# Nanobody side chains at the helical surface of a TipAS domain

The site on this bacterial TipAS antibiotic-recognition domain-containing protein posed a problem of mixed chemistry. Its helices presented aromatic and aliphatic side chains among charged and amide groups, so a binder had to cover greasy surface without stranding polar atoms away from water. All structures and binding effects described here were computed, and none was measured.

Target sequence: MNFEKEVKERWGNTEAYAEFNEKTKDYSKERFADINAGLEYIFRDFAELMQSGAEPISAEAQALVKKLQEYITENYYTCTDEILKGLGQMYVADDRLKDNIDKYADGTAEFVSKAIRIYCE

Starting nanobody sequence: ELQLVESGGGLVQAGGSLTVSCAASGRIDSNFVMGWSRQAPGKERELVAVITSRGITNYADTVKGRFTISRDNAKNTLYLQMNSLKPEDTAMYYCAAINLYIMVPTYWGQGTQVTVSG

Folding the sequences together gives this model.
Amino acid sequence: MNFEKEVKERWGNTEAYAEFNEKTKDYSKERFADINAGLEYIFRDFAELMQSGAEPISAEAQALVKKLQEYITENYYTCTDEILKGLGQMYVADDRLKDNIDKYADGTAEFVSKAIRIYCE
Amino acid sequence: ELQLVESGGGLVQAGGSLTVSCAASGRIDSNFVMGWSRQAPGKERELVAVITSRGITNYADTVKGRFTISRDNAKNTLYLQMNSLKPEDTAMYYCAAINLYIMVPTYWGQGTQVTVSG
């Protein structure tokens, strides 16, 4: 399985993609830049929490997963637990994406993936 | 800040060919995959082609065999070569960057109009 096929399937065939298109049809470029920056901030917050010694199961880490899920739902599309679980698996499945998340701190992608898995259990 | 500017649209006869281009300014981070989307009047936006940083391509069935996506990394430019054009290919064509954190496009240009006359 290559992730390019999964990218196509998510954009061509999912209710989330249709919802995203409808919800964001009137968003400005500036609004997308702002919400994308906020998304990056949440990943930075995960890295900082991990570096402080928190575990993925901690109340703080679980609150950040909830924040991530709510942020995606408010700004992009309804992020169900099933969608969120799939995103968390993707973060560690593609080395390029994993390395990009780890720009904040080594191990951040694994920390986020584990926290999401616990949240969705 | 990533900015995407499409160009090369125009009027073309059915059966003809056209290449549209996308100039990117700024760095395209590895959490993005580049692609082309189109939107015809009264229809939903359709993702027609994607290309990864390694050059792996994928196409919608509606354009497979007729359209070719490519990238010139030295010019930071993405191309869509469209052959055997049909009136139903008439649309605004958007270059897009797909944010892999959430698996949806989150950057695009203002688009370039392609009109195929019958």

Each round mutated the reference, meaning the best design so far, initially the starting nanobody. Numbering is sequential along each chain and follows no antibody scheme.

## Round 1: Val33Ile and Ile102Leu

In the Val33Ile, Ile102Leu variant, the predicted interaction with the target was weakened. In the reference, CDR1 Val33 touched target Phe3, while CDR3 Ile102 lay against target Leu39, Ile72, Tyr76 and Tyr77. Both mutations preserved hydrophobicity, suggesting a problem of shape, but the variant could not be placed reliably and was set aside.

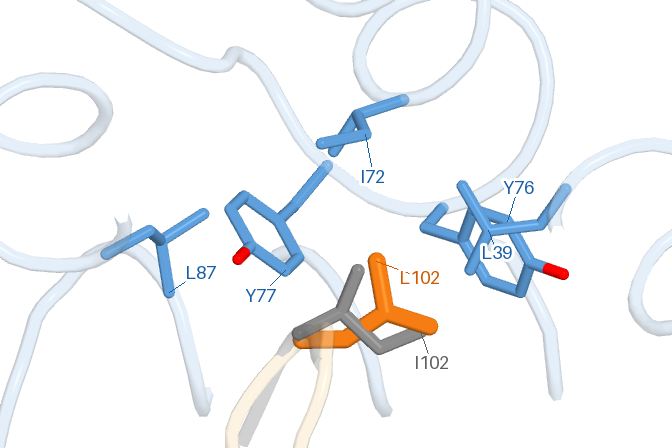
Ile102Leu is shown with the old side chain in gray, the new one in orange, and target Leu39, Ile72, Tyr76 and Tyr77 in blue. Each close-up shows one of several predicted models, with close polar atoms joined by dashes; the description keeps to bonds found in a majority of the models.

## Round 2: Val104Glu and Pro105Leu

For Val104Glu with Pro105Leu, the model returned severely impaired binding. Binder Val104 had rested on target Phe20 and Tyr77, and Pro105 on target Trp11 and Tyr17. No dependable pose emerged. A carboxylate among aromatic rings could have been costly, as could the loss of proline's restraint on the loop.

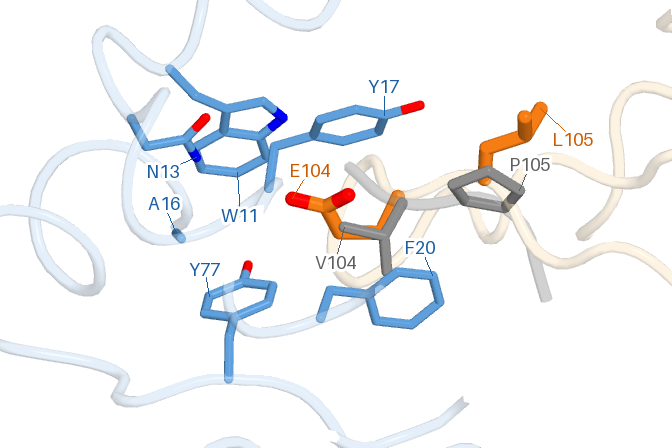
Val104Glu and Pro105Leu are shown with target Trp11, Tyr17, Phe20 and Tyr77.

## Round 3: Ile102Arg and Val104Met

Following Ile102Arg and Val104Met, the nanobody was predicted to bind far more weakly. Both original side chains had contacted target Tyr77 and nearby aromatics. The longer replacements, one of them charged, may have been hard to accommodate there, although their placement was uncertain.

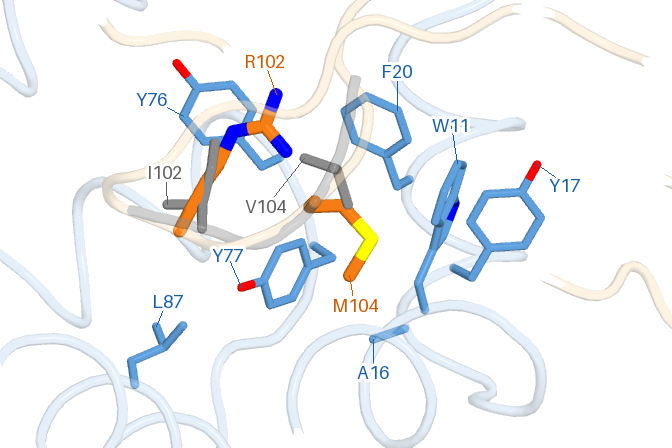
Ile102Arg and Val104Met are shown with target Phe20, Tyr76 and Tyr77.

## Round 4: Ile56Arg, Ile98Gly and Tyr101Leu

Per the model, Ile56Arg, Ile98Gly and Tyr101Leu together probably lowered affinity. Binder Ile56 had touched target Glu4, and Ile98 target Trp11. Binder Tyr101 had reached target Leu39, Glu40, Phe43, Leu97 and Ile101 and hydrogen-bonded to target Asn100. Lost nonpolar coverage was a plausible cause, but there was no trustworthy structure to confirm it.

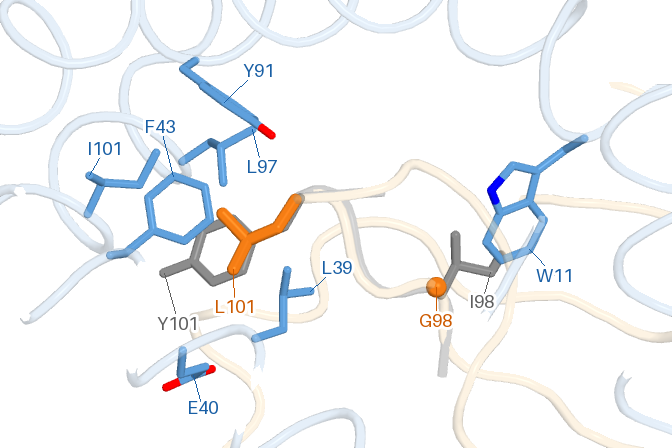
Tyr101Leu and Ile98Gly are shown with target Trp11, Leu39, Phe43 and Leu97.

## Round 5: Thr106Asn

In the Thr106Asn variant, the computed interaction was roughly preserved. Binder Thr106 had contacted target Phe32, Asn36 and Tyr76, with a hydrogen bond to Asn36; asparagine kept only Phe32. That bond appeared dispensable, though new contacts elsewhere, including binder Val50 on target Trp11, may have compensated. The reference stayed unchanged.

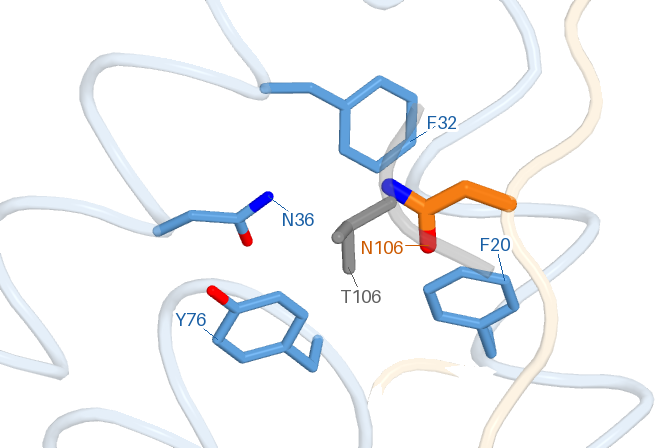
Thr106Asn is shown with target Phe32, Asn36 and Tyr76.

## Round 6: Asn99Gln, Tyr101Arg and Val104Ile

Modelling of Asn99Gln, Tyr101Arg and Val104Ile indicated greatly impaired binding. Binder Asn99 had only grazed the target, whereas Tyr101 and Val104 had occupied largely hydrophobic surroundings. Exchanging the ring for a charge, or enlarging the valine, could have explained the loss, but the variant's binding geometry was unresolved.

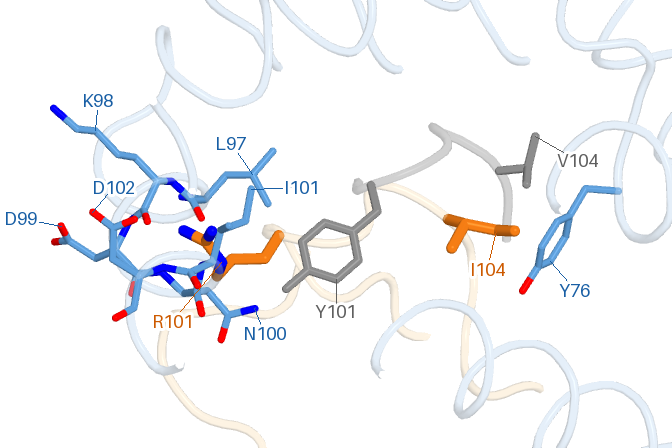
Tyr101Arg and Val104Ile are overlaid on the earlier design's pose, with target Tyr76, Leu97, Asn100 and Ile101.

## Round 7: Ile98Leu

Following Ile98Leu, the nanobody was expected to bind about as strongly as before. Leucine gave up isoleucine's contact with target Trp11 and only brushed target Val7, while binder Arg45 gained a backbone hydrogen bond to target Asn21. Close packing from this position seemed unnecessary. The mutation was not kept.

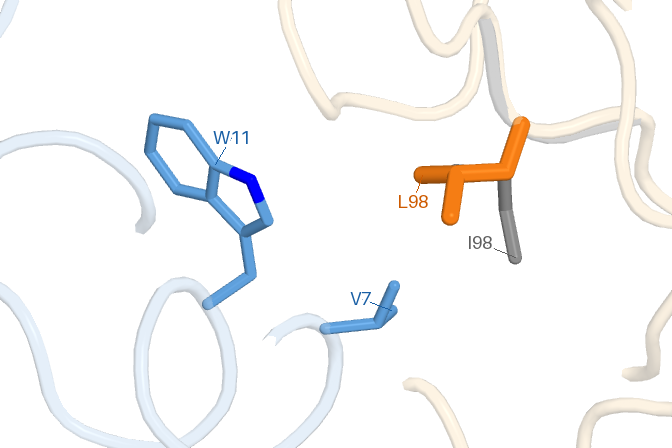
Ile98Leu is shown with target Val7 and Trp11.

## Round 8: Ser30Ala and Ile102Val

Per the model, Ser30Ala with Ile102Val probably boosted affinity, and this variant became the reference. Binder Ala30 touched target Asn100, replacing serine's contact and hydrogen bond with target Arg96. Binder Val102 lost target Leu39 but retained Ile72, Tyr76, Tyr77 and the backbone hydrogen bond to Tyr77.

New hydrogen bonds joined binder Asn99 to target Asn36 and binder Tyr101 to target Glu40, although binder Met103 lost its bond to target Trp11. The smaller side chains may have let CDR3 settle more favorably, but neither mutation was tested alone.

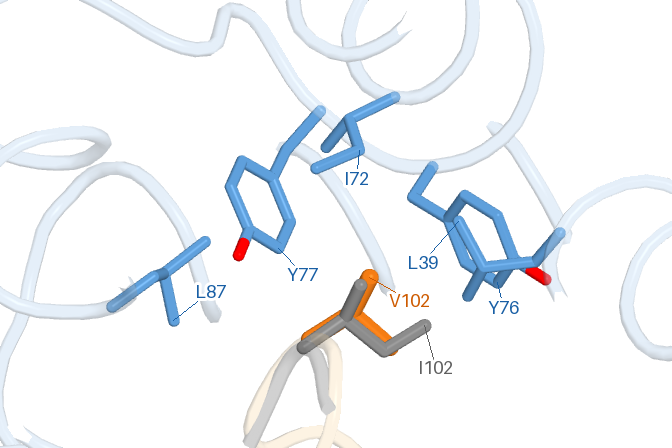
Ile102Val is shown with target Leu39, Ile72, Tyr76 and Tyr77.

## Round 9: Asn58Arg, Asn99Asp and Tyr101Phe

In the variant carrying Asn58Arg, Asn99Asp and Tyr101Phe, the modelled interaction was weakened. Binder Arg58 formed a salt bridge with target Glu4, but Asp99 lost the hydrogen bond to target Asn36. Binder Phe101 retained the hydrophobic contacts while losing the bonds to target Glu40 and Asn100. The missing hydrogen bonds may have outweighed the new ion pair.

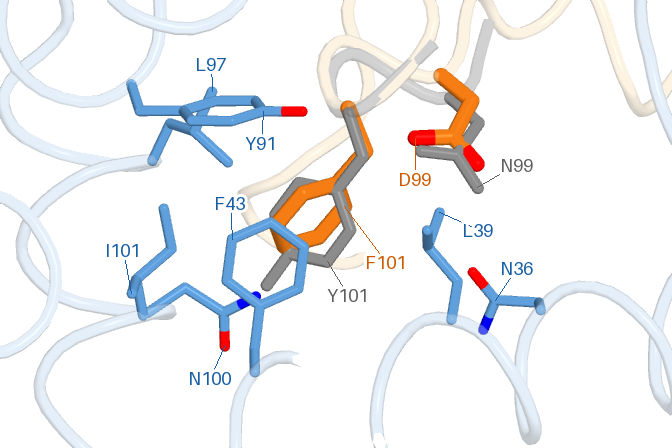
Tyr101Phe and Asn99Asp are shown with target Asn36, Phe43, Tyr91 and Asn100.

## Round 10: Leu100Trp and Pro105His

The prediction for Leu100Trp with Pro105His was sharply impaired binding. Binder Leu100 had met target Phe3 and Leu97, and Pro105 target Tyr17. Two bulky rings may have crowded these sites, though no reliable arrangement was obtained. As in round 2, the effect of replacing proline could not be separated from the accompanying mutation.

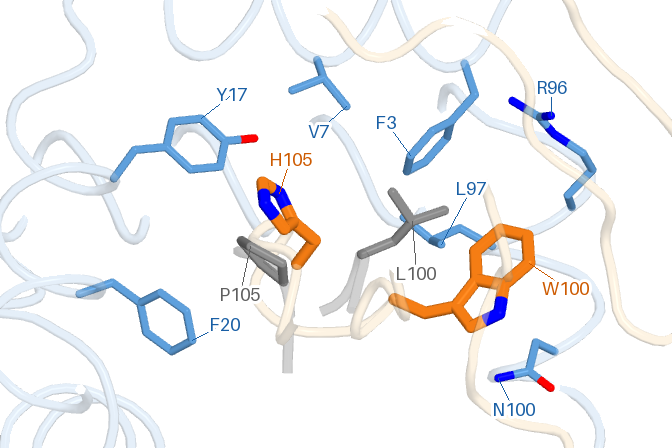
Leu100Trp and Pro105His are shown with target Phe3, Tyr17, Phe20 and Leu97.

## Round 11: Ala30Ser, Val104Leu and Thr106Asp

Following Ala30Ser, Val104Leu and Thr106Asp, predicted binding was much weaker. Binder Val104 had sat against target Tyr17, Phe20 and Tyr77, and Thr106 against target Phe32 and Tyr76. Extra bulk or a new charge beside these rings could have been responsible, as could the return to serine. The pose was too uncertain to distinguish these possibilities.

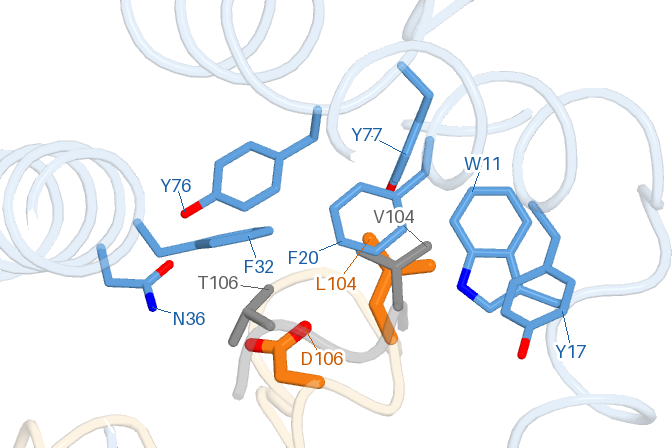
Val104Leu and Thr106Asp are shown with target Tyr17, Phe20, Phe32 and Asn36.

## Round 12: Val104Leu

Per the model, Val104Leu alone probably lowered affinity by a large margin. Leucine kept valine's aromatic partners and added target Tyr76, while binder Thr106 lost target Phe32. Those contacts hardly explained so large a drop; the site may favor valine's compact, beta-branched shape. This mutation could have sufficed to cause the loss in round 11.

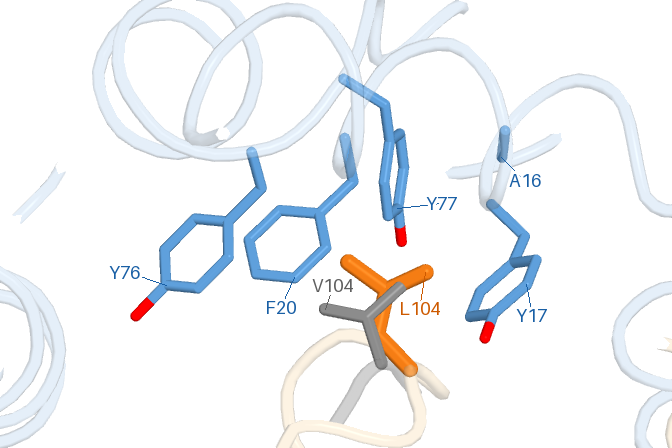
Val104Leu is shown with target Tyr17, Phe20, Tyr76 and Tyr77.

## Round 13: Ala30Asp and Tyr101Lys

In the Ala30Asp, Tyr101Lys variant, the computed interaction was greatly weakened. Both original residues had contacted target Asn100, and the tyrosine had also covered the hydrophobic patch around target Phe43. No credible pose was found, but, as in round 6, a cation seemed a poor substitute for that ring.

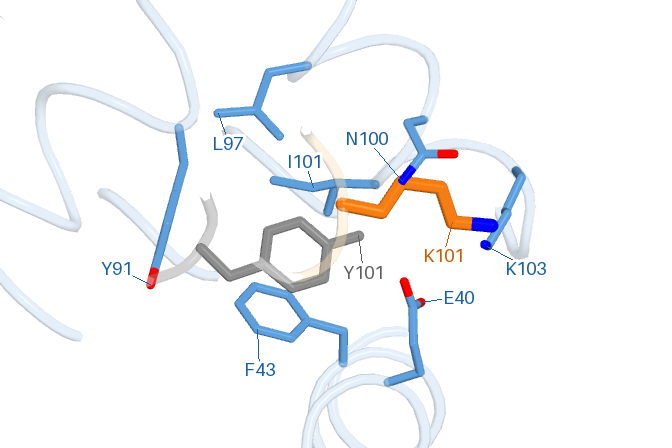
Tyr101Lys is overlaid on the earlier design's pose, with target Glu40, Phe43, Tyr91 and Asn100.

## Round 14: Tyr101Leu, Val102Ile and Thr106Ala

For Tyr101Leu, Val102Ile and Thr106Ala, the model reported impaired binding. Binder Leu101 kept much of the nonpolar packing but lost the hydrogen bonds to target Glu40 and Asn100. Binder Ile102 regained target Leu39, while neither Ala106 nor Asn99 of the binder bonded to target Asn36. As in round 9, hydrophobic contact apparently did not make up for a depleted polar network.

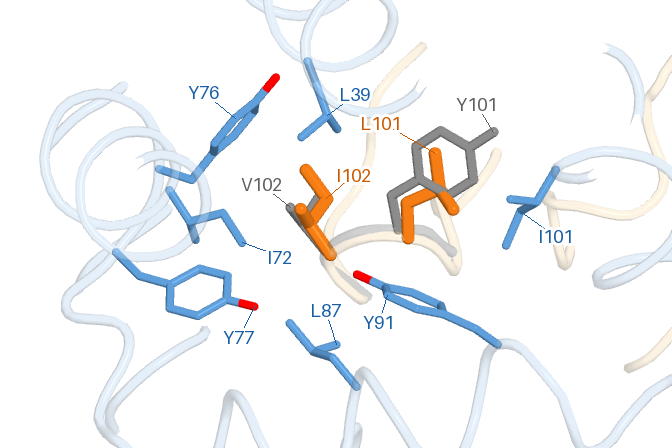
Tyr101Leu and Val102Ile are shown with target Leu39, Ile72, Tyr76 and Tyr91.

## Round 15: Val102Gly

Following Val102Gly, the nanobody was predicted to bind far more weakly. Glycine kept the backbone hydrogen bond to target Tyr77 but lost the packing against target Ile72, Tyr76 and Tyr77. The binder shifted, and its Tyr101 no longer bonded to target Glu40. Valine therefore seemed both to fill this site and to position the loop.

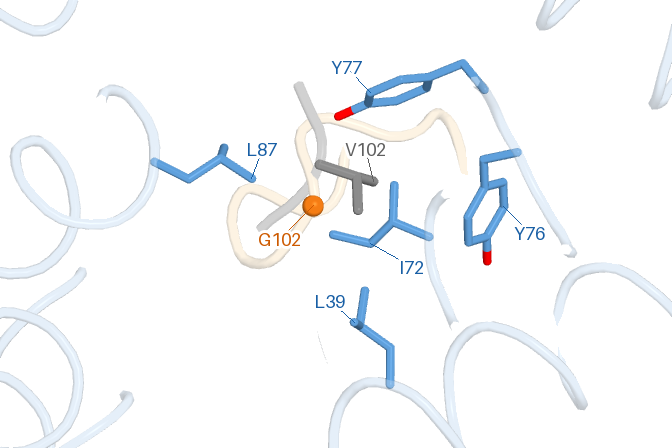
Val102Gly is shown with target Ile72, Tyr76 and Tyr77.

## Round 16: Asn58Tyr

Per the model, Asn58Tyr probably raised affinity, and it was carried into the reference. The CDR2 tyrosine kept asparagine's contacts with target Lys8 and Trp11, reached target Val7 and hydrogen-bonded to the Trp11 backbone. Binder Ile98 and Met103 also regained contact with that tryptophan. A broad ring with a polar tip plausibly suited this partly hydrophobic helix face.

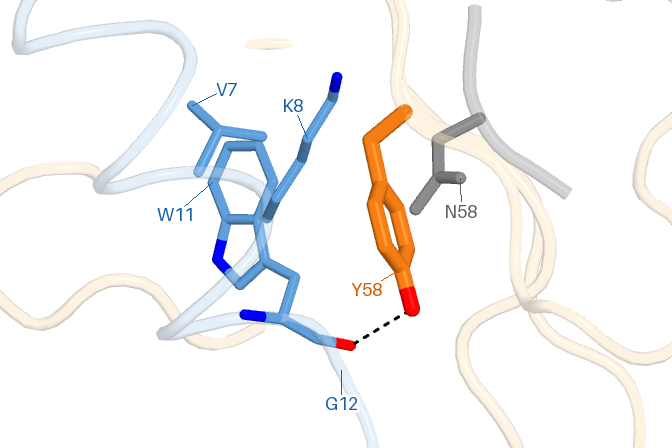
Asn58Tyr is shown with target Val7, Lys8 and Trp11.

## Round 17: Ile28Leu, Leu100Met and Met103Asn

In the variant combining Ile28Leu, Leu100Met and Met103Asn, the predicted interaction was strengthened, making it the new reference. Binder position 28 made no persistent contact before or after. Binder Met100 kept target Trp11 and Leu97 and added Arg10. Binder Asn103 gave up methionine's broad hydrophobic contacts but hydrogen-bonded to target Arg10 and retained the backbone bond to target Trp11.

Closer engagement of target Arg10 may have outweighed the losses, which included a salt bridge between binder Arg54 and target Asp95. No single mutation could be credited.

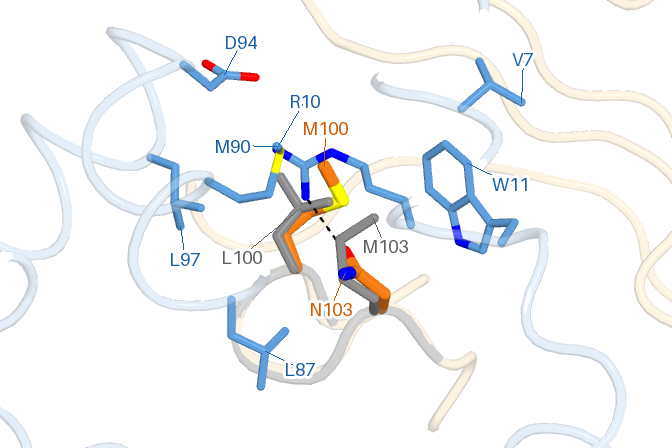
Met103Asn and Leu100Met are shown with target Arg10, Trp11, Met90 and Leu97.

## Round 18: Ile98Phe

The model's result for Ile98Phe was severely impaired binding. Phenylalanine pressed against target Trp11, which isoleucine had only skimmed in this reference. However, binder framework residues Arg45 and Leu47 lost their backbone hydrogen bonds to target Asn21 and Tyr17, respectively. Since leucine had been tolerated earlier, the larger ring may have disturbed how the framework sat.

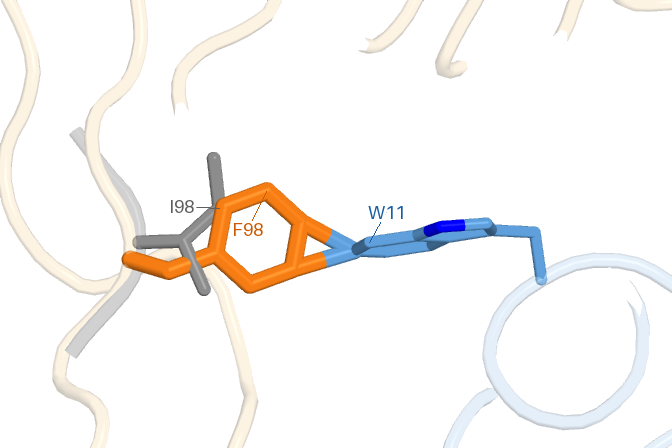
Ile98Phe is shown with target Trp11.

## Round 19: Tyr101Thr

Following Tyr101Thr, the nanobody was expected to bind more weakly. Threonine retained target Leu39, Phe43 and Tyr91, including the backbone bond, but lost target Leu97 and Ile101 and the hydrogen bonds to target Glu40 and Asn100. This single mutation suggested that tyrosine's reach mattered, and the reference was retained.

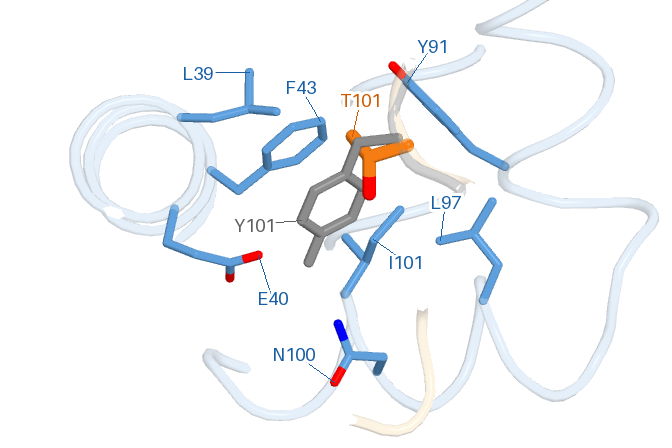
Tyr101Thr is shown with target Leu39, Glu40, Phe43, Tyr91 and Asn100.

## What the predictions favor

The round 17 variant ranked best overall, with predicted binding far better than the start. It carried Ile28Leu, Ser30Ala, Asn58Tyr, Leu100Met, Ile102Val and Met103Asn.

Final sequence: ELQLVESGGGLVQAGGSLTVSCAASGRLDANFVMGWSRQAPGKERELVAVITSRGITYYADTVKGRFTISRDNAKNTLYLQMNSLKPEDTAMYYCAAINMYVNVPTYWGQGTQVTVSG

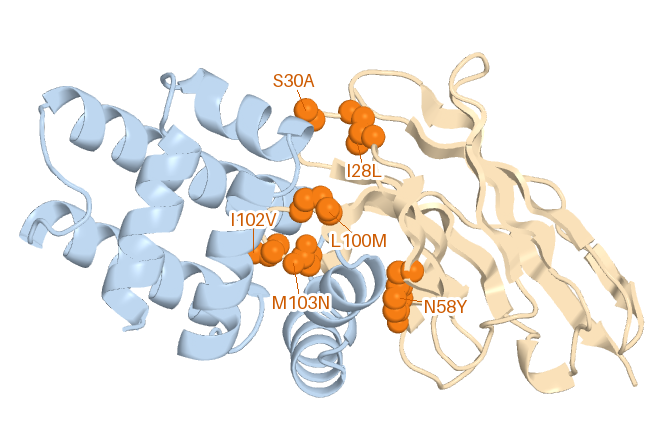
The final complex is shown with the target in pale blue, the binder in pale orange and the side chains that differ from the start as orange spheres.

CDR3 carried most of the modelled interface. The predictions favored tyrosine at binder position 101, combining hydrophobic coverage with hydrogen bonds to target Glu40 and Asn100. They favored compact valines at binder positions 102 and 104, against the aromatic cluster around target Tyr77, and a CDR2 tyrosine at 58 beside target Trp11.

Support for binder Ala30, flexible Met100 and polar Asn103 came only from combined mutations, as did the case for keeping Asn99 and Pro105. Binder position 98 accepted isoleucine or leucine, and 106 accepted threonine or asparagine.

The predictions argued against glycine at binder position 102, threonine at 101, leucine at 104 and phenylalanine at 98. Less directly, they disfavored charges at 101, 102 and 104. Fit appeared to matter more than added contact, since bulkier side chains at 98 and 104 touched more of the target yet gave much weaker predicted binding.